Scientist: The target is a cyanobacterial VapC family toxin from a type II toxin-antitoxin system: MFIPDTVILETEWVLRFAYKFTPEQICVALQKLFGLVNVHLSDANLIAQILQWYEAGLDFADAFHLAQAQNYTHLYTFDEKFVKRAKGLTNCEVKVP

The starting design is a 63-residue minibinder: MSLIEILDELAEEYPGEYSDFLNEIKEAFKNGDEDSPEFIAIGVLIIAFFRHYRALKELLEEQ

Co-folded model of the target and the binder:
């Protein structure tokens, strides 16, 4: 069964917003789920990187954006918290336009 | 809502399509704590997955 990235994003949001789980609790739960034999992901290595950034404090959606953009020189955002938290994580510079 | 209730409803709605996945979930979590984050996470993910699947199916049928 293939799990779209959008379903993963919705799952994190519900667990954090409705159930008040911490990023650490959510990470452990998602890692266990993604280890199942019949679960397939878009890019398992990339999603593992996203979970590492998320556990380290990056917002989940920001971690996905950085993962998708990391091979480019820049990622532009108006979110100053994202700029600060992404600093030095990849060769892609996250900055305000 | 419990994971078993979710799996039973899905098995009735999608007989045979996802049986291997649903059985793997039942086996992996048969002795699990229903209040644990991993148990809740799989229930939330399954509900979100089939909600998106139903929405896509309805869109395709309207075209």
């Amino acid at each position: 069964m293939f799990i779209p990235d959008t379903v993963i994003l919705e799952t994190e949001w519900v667990l954090r917003f409705a159930y008040k789980f911490t990023p650490e609790q959510i990470c452990v739960a998602l890692q266990k789920l993604f280890g199942l034999v019949n679960v397939h992901l878009s890019d398992a290595n990339l999603i593992a990187q996203i979970l590492q950034w998320y556990e380290a404090g990056l917002d989940f959606a920001d971690a996905f954006h950085l993962a998708q953009a990391q091979n480019y020189t820049h990622l532009y955002t108006f979110d100053e918290k994202f700029v600060k938290r992404a600093k030095g994580l990849t060769n892609c510079e996250v900055k305000v336009p | 809502m419990s994971l078993i209730e979710i799996l039973d409803e899905l098995a009735e709605e999608y007989p045979g399509e996802y049986s291997d996945f649903l059985n793997e979930i039942k086996e992996a979590f048969k002795n699990g704590d229903e209040d644990s984050p991993e148990f809740i996470a799989i229930g939330v993910l399954i509900i979100a997955f089939f909600r998106h699947y139903r929405a896509l199916k309805e869109l395709l049928e309207e075209q």

Where do they meet?

Colleague: The binder's third helix lies along a largely hydrophobic patch that includes the target's V7, T11, V14, L15 and L33, with charged E10 and K32 nearby. Its second helix meets the target's loop from L36 to V39. All structures and binding outcomes here are computed, not measured.

Scientist: Take the starting design as the reference, meaning the best so far. The first mutant combines E24L and R51L. Binder E24 hydrogen-bonds to the target's V37 and N38, and R51 forms a salt bridge with target E10. Does it bind more or less avidly?

Colleague: Less avidly, by prediction, and with no reliable placement. Leucine can make neither polar interaction, though the two losses can't be weighed separately.

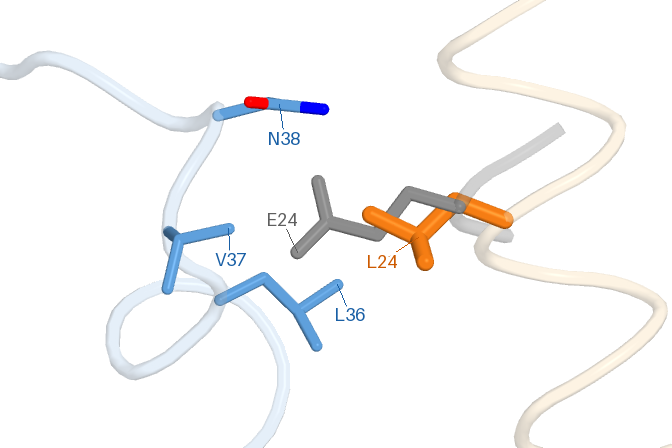
E24L beside target L36, V37 and N38, with the old side chain gray, the new one orange and the target's residues blue. In every panel, a dashed line is a polar contact in that particular model; a bond that most other predictions lack is treated as absent in the text.

Scientist: Binder E38 rests against the target's A29 and K32. Does E38R undermine the reference?

Colleague: Yes, predicted binding falls, and the pose becomes uncertain. Arginine's positive charge is probably unwelcome beside K32.

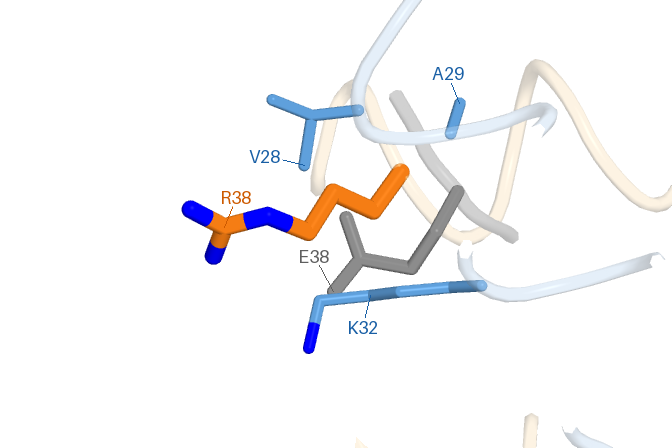
E38R with target V28, A29 and K32.

Scientist: Would E38D, shortening that same side chain, make a stronger or weaker candidate?

Colleague: Neither; it looks equivalent in the prediction, so the reference stays. Aspartate gives up target A29 but forms a salt bridge with K32, perhaps an even trade.

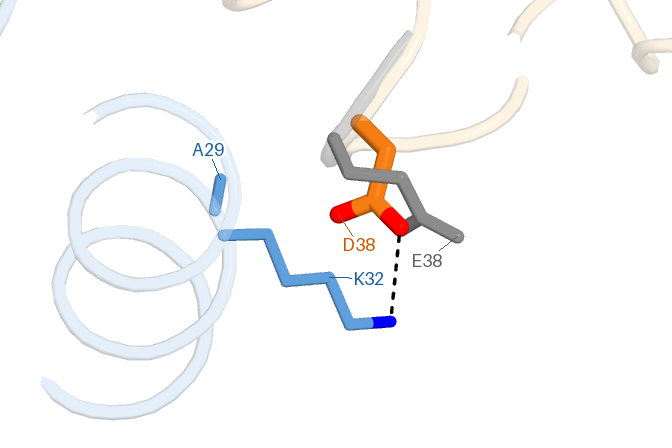
E38D with target A29 and K32.

Scientist: Next, I42V with Y53M. Binder I42 touches target L33, while Y53 has no consistent partner. True or false: this mutant binds less tightly.

Colleague: False; it is predicted to bind more tightly and becomes the reference. V42 only grazes L33, M53 still has no regular contact, and binder D20 gains a backbone hydrogen bond to target N38. The binder may settle differently, but neither change can take the credit alone.

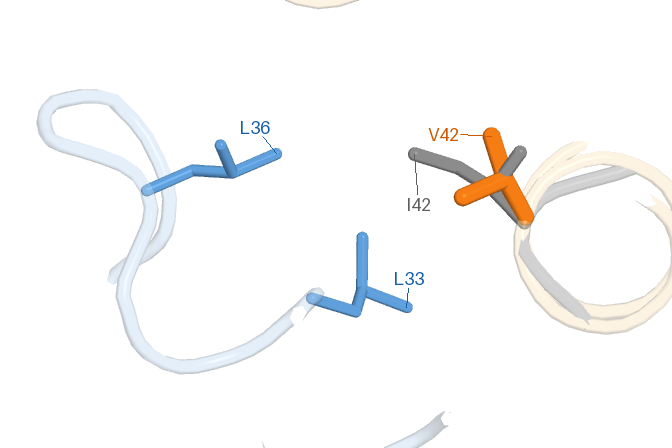
I42V with target L33 and L36.

Scientist: Binder E24 lies against target L36, V37 and N38, hydrogen-bonding to the backbone of the last two and to N38's side chain. Is E24K more or less avid?

Colleague: Far less avid, the prediction says, with no convincing pose. A carboxylate can accept hydrogen bonds from backbone NH groups, and lysine cannot, which likely costs the binder an anchor.

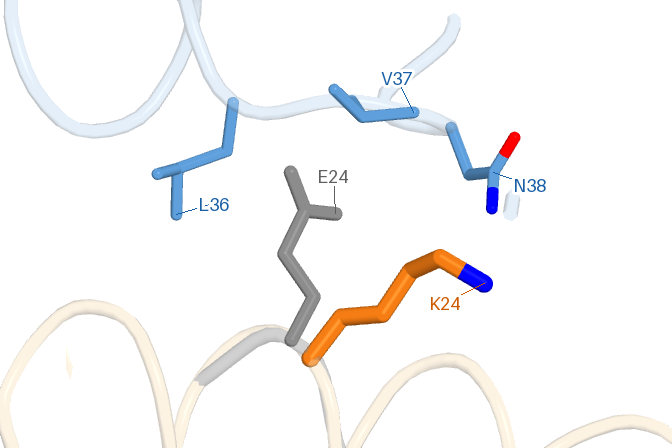
E24K with target L36, V37 and N38.

Scientist: Now E24L at that loop, together with I40V. Binder I40 sits against target Y19 and F21. Does the pair undercut the reference?

Colleague: Yes, modelled binding weakens. V40 keeps both aromatic partners, but L24 merely touches N38, without hydrogen bonds, and binder D20 loses its bond too. That points toward position 24, though valine may contribute.

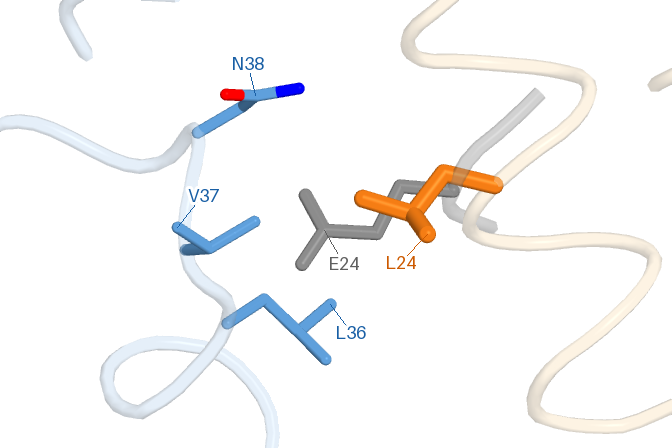
E24L with target L36, V37 and N38.

Scientist: What about G43A with L45Y? Binder G43 has no lasting contact, and L45 nestles among target I3, T11 and L33. Stronger or weaker?

Colleague: Much weaker, it seems from the prediction, and no trustworthy pose emerges. Burying tyrosine's hydroxyl could be costly, or the new methyl at 43 could crowd the binder's fold.

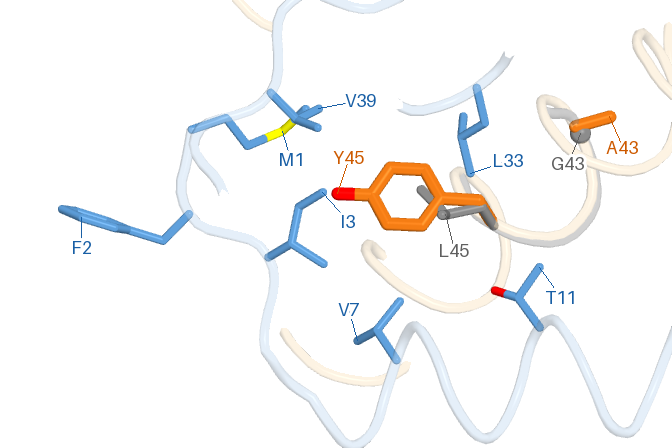
L45Y and G43A with target residues including I3, V7, T11 and L33.

Scientist: Then L45F alone, among the same neighbors. True or false: it binds less tightly than the reference.

Colleague: False; computed binding is tighter, and this is the new reference. F45 keeps target I3 and L33 and trades T11 for M1 and V7. The ring probably fills this greasy hollow better, so aromatic bulk alone is unlikely to explain the tyrosine mutant.

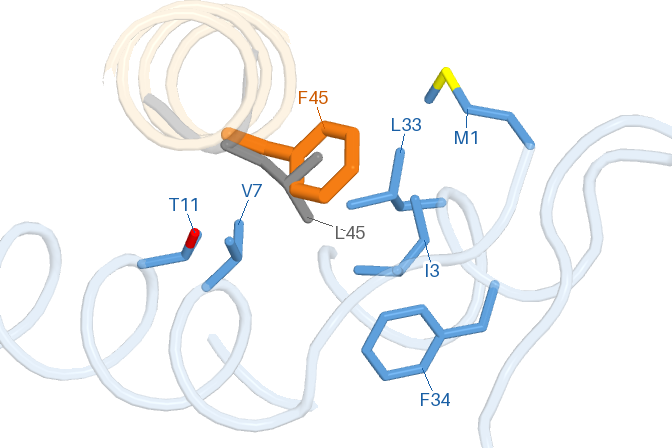
L45F with target residues including M1, I3, V7 and L33.

Scientist: Next come I6E and A48T. Binder I6, in the first helix, makes no regular target contact, and A48 touches target E10. More or less avid?

Colleague: Far less, as modelled. T48 adds target V7, E6 stays off the interface, and binder F49 loses target I3. Glutamate might destabilize the binder's core, or branched threonine might suit the helix poorly; the contacts don't settle it.

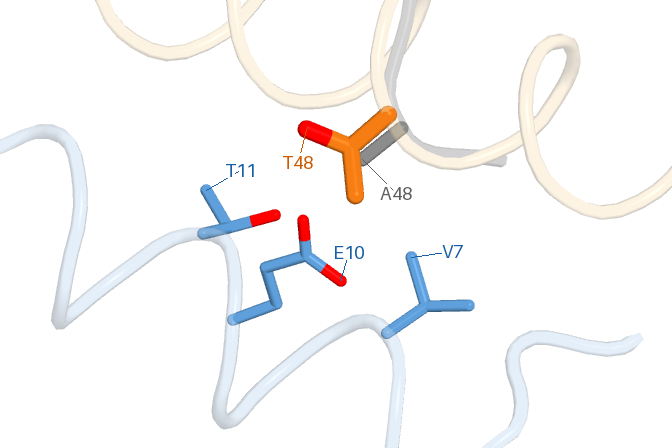
A48T with target V7, E10 and T11.

Scientist: Does I40G, at the residue leaning on target Y19 and F21, undermine the reference?

Colleague: Yes, predicted binding drops sharply, and the binder has no dependable placement. Glycine offers those rings no side chain and tends to loosen a helix, so both effects may count.

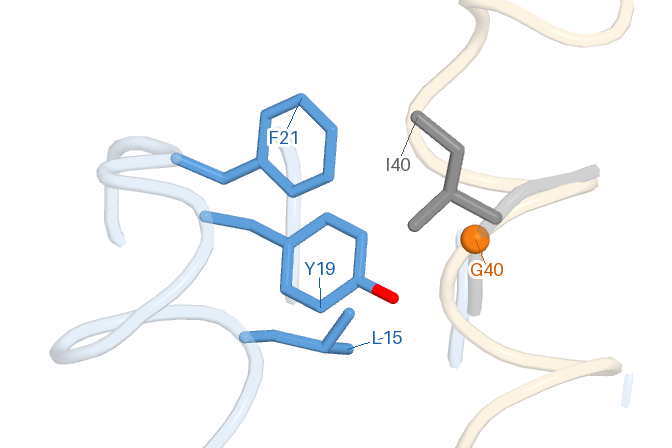
I40G with target L15, Y19 and F21.

Scientist: Y18, in a binder loop, touches target M1. Is Y18W a stronger or weaker candidate?

Colleague: Weaker, on the prediction. W18 still touches M1, but other contacts shift. Binder F21 gains target I3 and binder E38 trades K32 for V28, while binder F45 loses M1 and D20 loses its hydrogen bond. The larger ring may nudge the binder out of position.

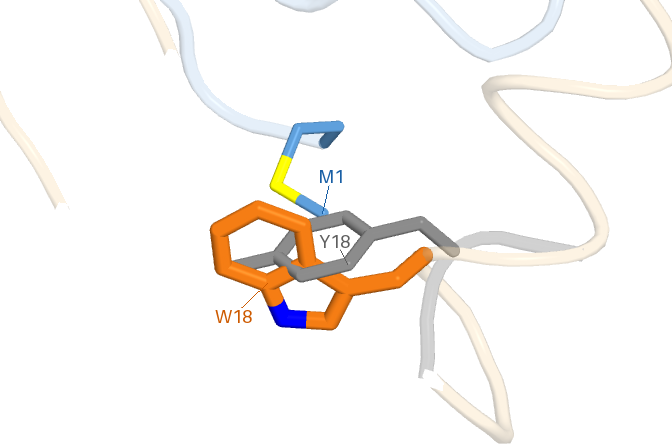
Y18W with target M1.

Scientist: True or false: Y18N, at the same contact with M1, binds less tightly.

Colleague: True, and the predicted loss is large. N18 still reaches M1 and binder H52 gains target P4, but binder E38 loses K32 and F45 loses M1. With both larger and smaller replacements doing worse, tyrosine's size and shape seem to matter.

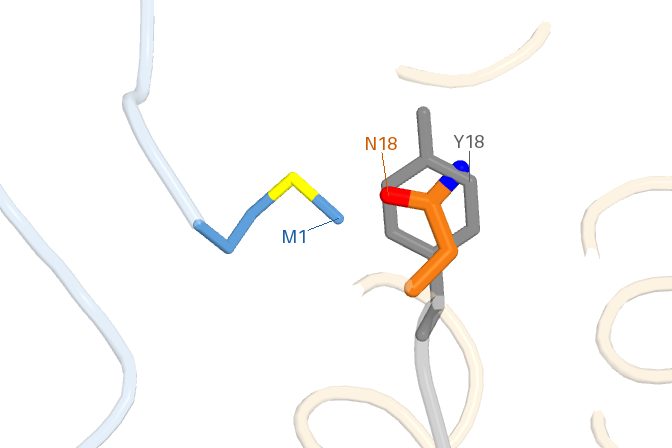
Y18N with target M1.

Scientist: Binder V44 is surrounded by target T11, V14, L15 and Y19. Does V44Y bind more or less avidly?

Colleague: It is expected to bind far less avidly. Y44 retains only V14. Binder I40 picks up L15, but A48 loses E10 and F49 loses V7. Tyrosine is probably too big for this niche and displaces the helix.

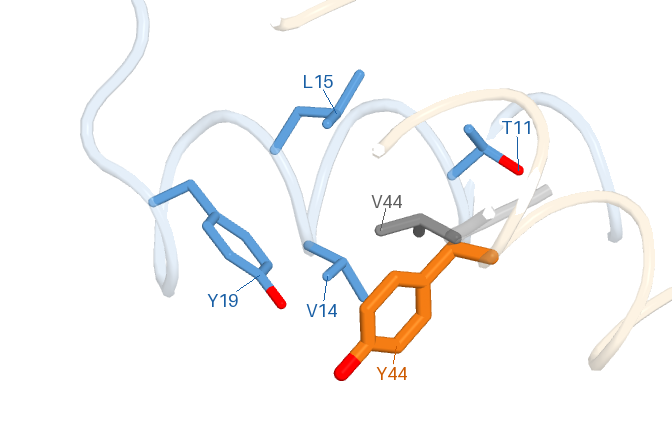
V44Y with target T11, V14, L15 and Y19.

Scientist: Now E38M with F49Q. Binder E38 touches target A29 and K32, and F49 covers M1, I3, P4 and V7. Does this undermine the reference?

Colleague: No, it builds on it in the prediction and takes over as the reference. M38 adds target V28. Q49 keeps M1 and I3 and hydrogen-bonds to the backbone of target F2. Binder V42, F50 and H52 gain L33, M1 and P4 respectively, though F45 loses M1. Extra hydrophobic packing and a bond to an exposed backbone are both plausible causes, but neither is tested alone.

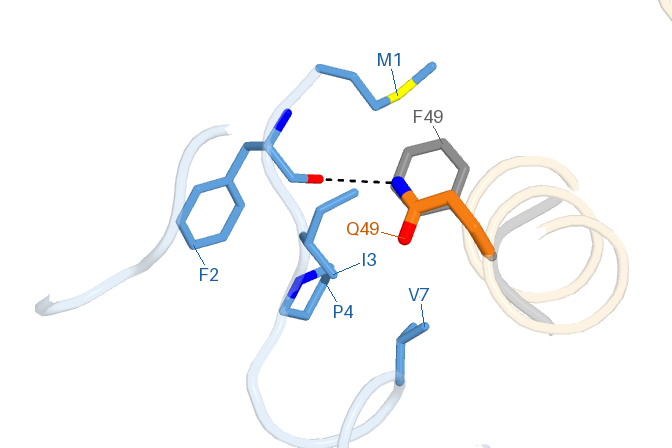
F49Q with target M1, F2, I3, P4 and V7.

Scientist: Consider I40R with A48Y. Binder I40 meets target Y19 and F21, and A48 meets E10. Stronger or weaker?

Colleague: Weaker, going by the model. R40 keeps F21 but loses Y19, while Y48 adds V14. Charge may suit the aromatic patch poorly, or tyrosine may crowd the interface.

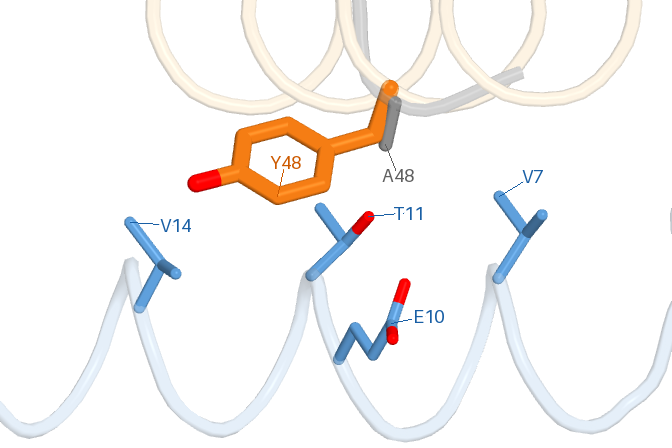
A48Y with target V7, E10, T11 and V14.

Scientist: N31 sits in a binder loop without any steady hold on the target. True or false: N31R binds less tightly.

Colleague: True; predicted binding is far weaker, and the pose is no longer reliable. The contacts don't explain this, although asparagine may help shape the turn.

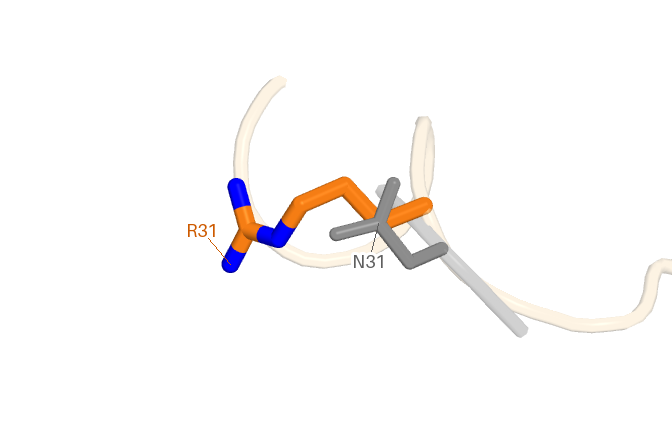
N31R, with no target residue near enough to draw.

Scientist: Binder V42 touches target L33. Is V42T more or less avid?

Colleague: About equally avid, as computed, so the reference keeps valine. T42 still touches L33. Binder M38 swaps target V28 for L33, and F45 loses V7. Threonine's similar shape probably preserves the fit.

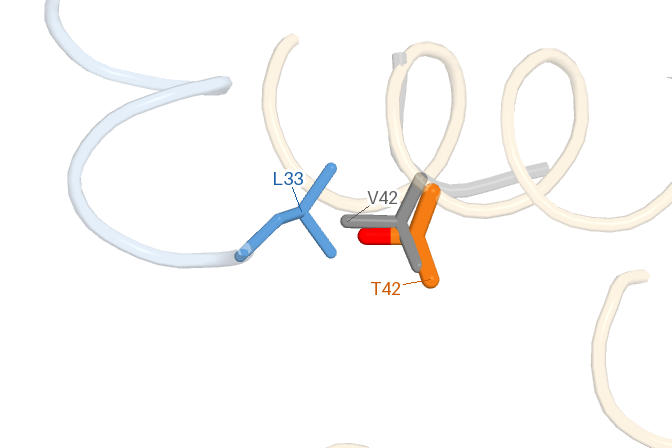
V42T with target L33.

Scientist: K26, in the binder's second helix, has no consistent target contact. Does K26R undermine the reference?

Colleague: No, it improves predicted binding and becomes the reference. R26 has no regular target partner either, so the contacts leave the gain unexplained.

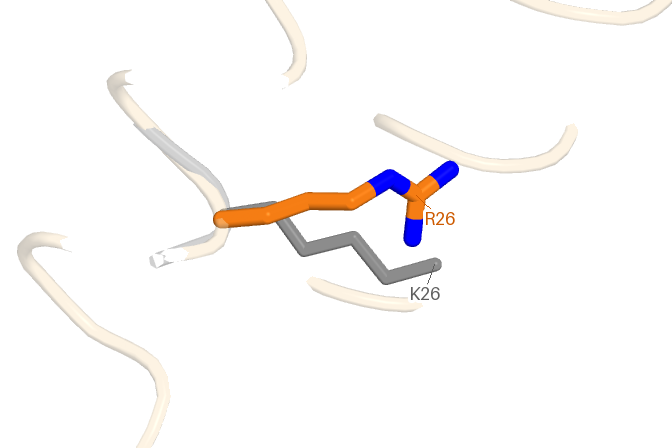
K26R, with no target residue near enough to draw.

Scientist: Which design is best overall?

Colleague: That one, carrying K26R, E38M, I42V, L45F, F49Q and Y53M. Its interface is modelled with confidence, and its predicted binding is far better than the start's. Its sequence is: MSLIEILDELAEEYPGEYSDFLNEIREAFKNGDEDSPMFIAVGVFIIAQFRHMRALKELLEEQ

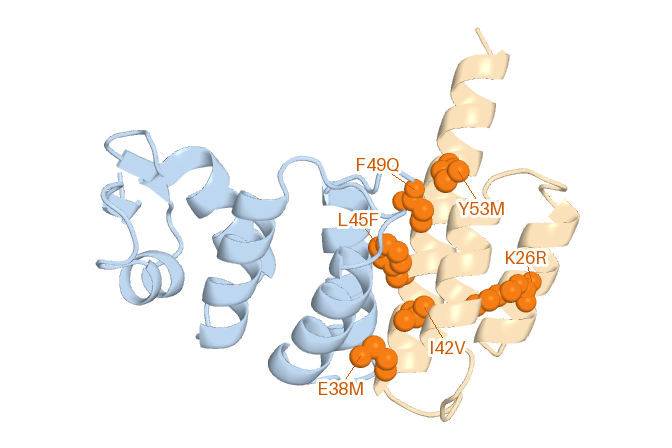
The final complex, with the target pale blue, the binder pale orange and the side chains that differ from the start as orange spheres.

Scientist: So what does this target want from a binder?

Colleague: The predictions favor a fitted hydrophobic face on the binder's third helix: isoleucine at 40 against target Y19 and F21, compact valine at 44 beside T11, V14 and L15, and phenylalanine at 45 against I3, V7 and L33. Position 42 accepts valine or threonine, and alanine remains the choice at 48, though its replacements come only in pairs.

Around that face, they favor binder E24 hydrogen-bonding to the target's V37 and N38, Y18 against M1, and M38 together with Q49, which reaches the backbone of target F2. Binder R51 keeps its salt bridge with E10, though its worth is never isolated.

They disfavor losing the carboxylate at binder position 24, arginine at 38 beside target K32, glycine at 40 and a bulky ring at 44. Positions off the interface need care too: the predictions prefer arginine to lysine at 26, but asparagine to arginine at 31.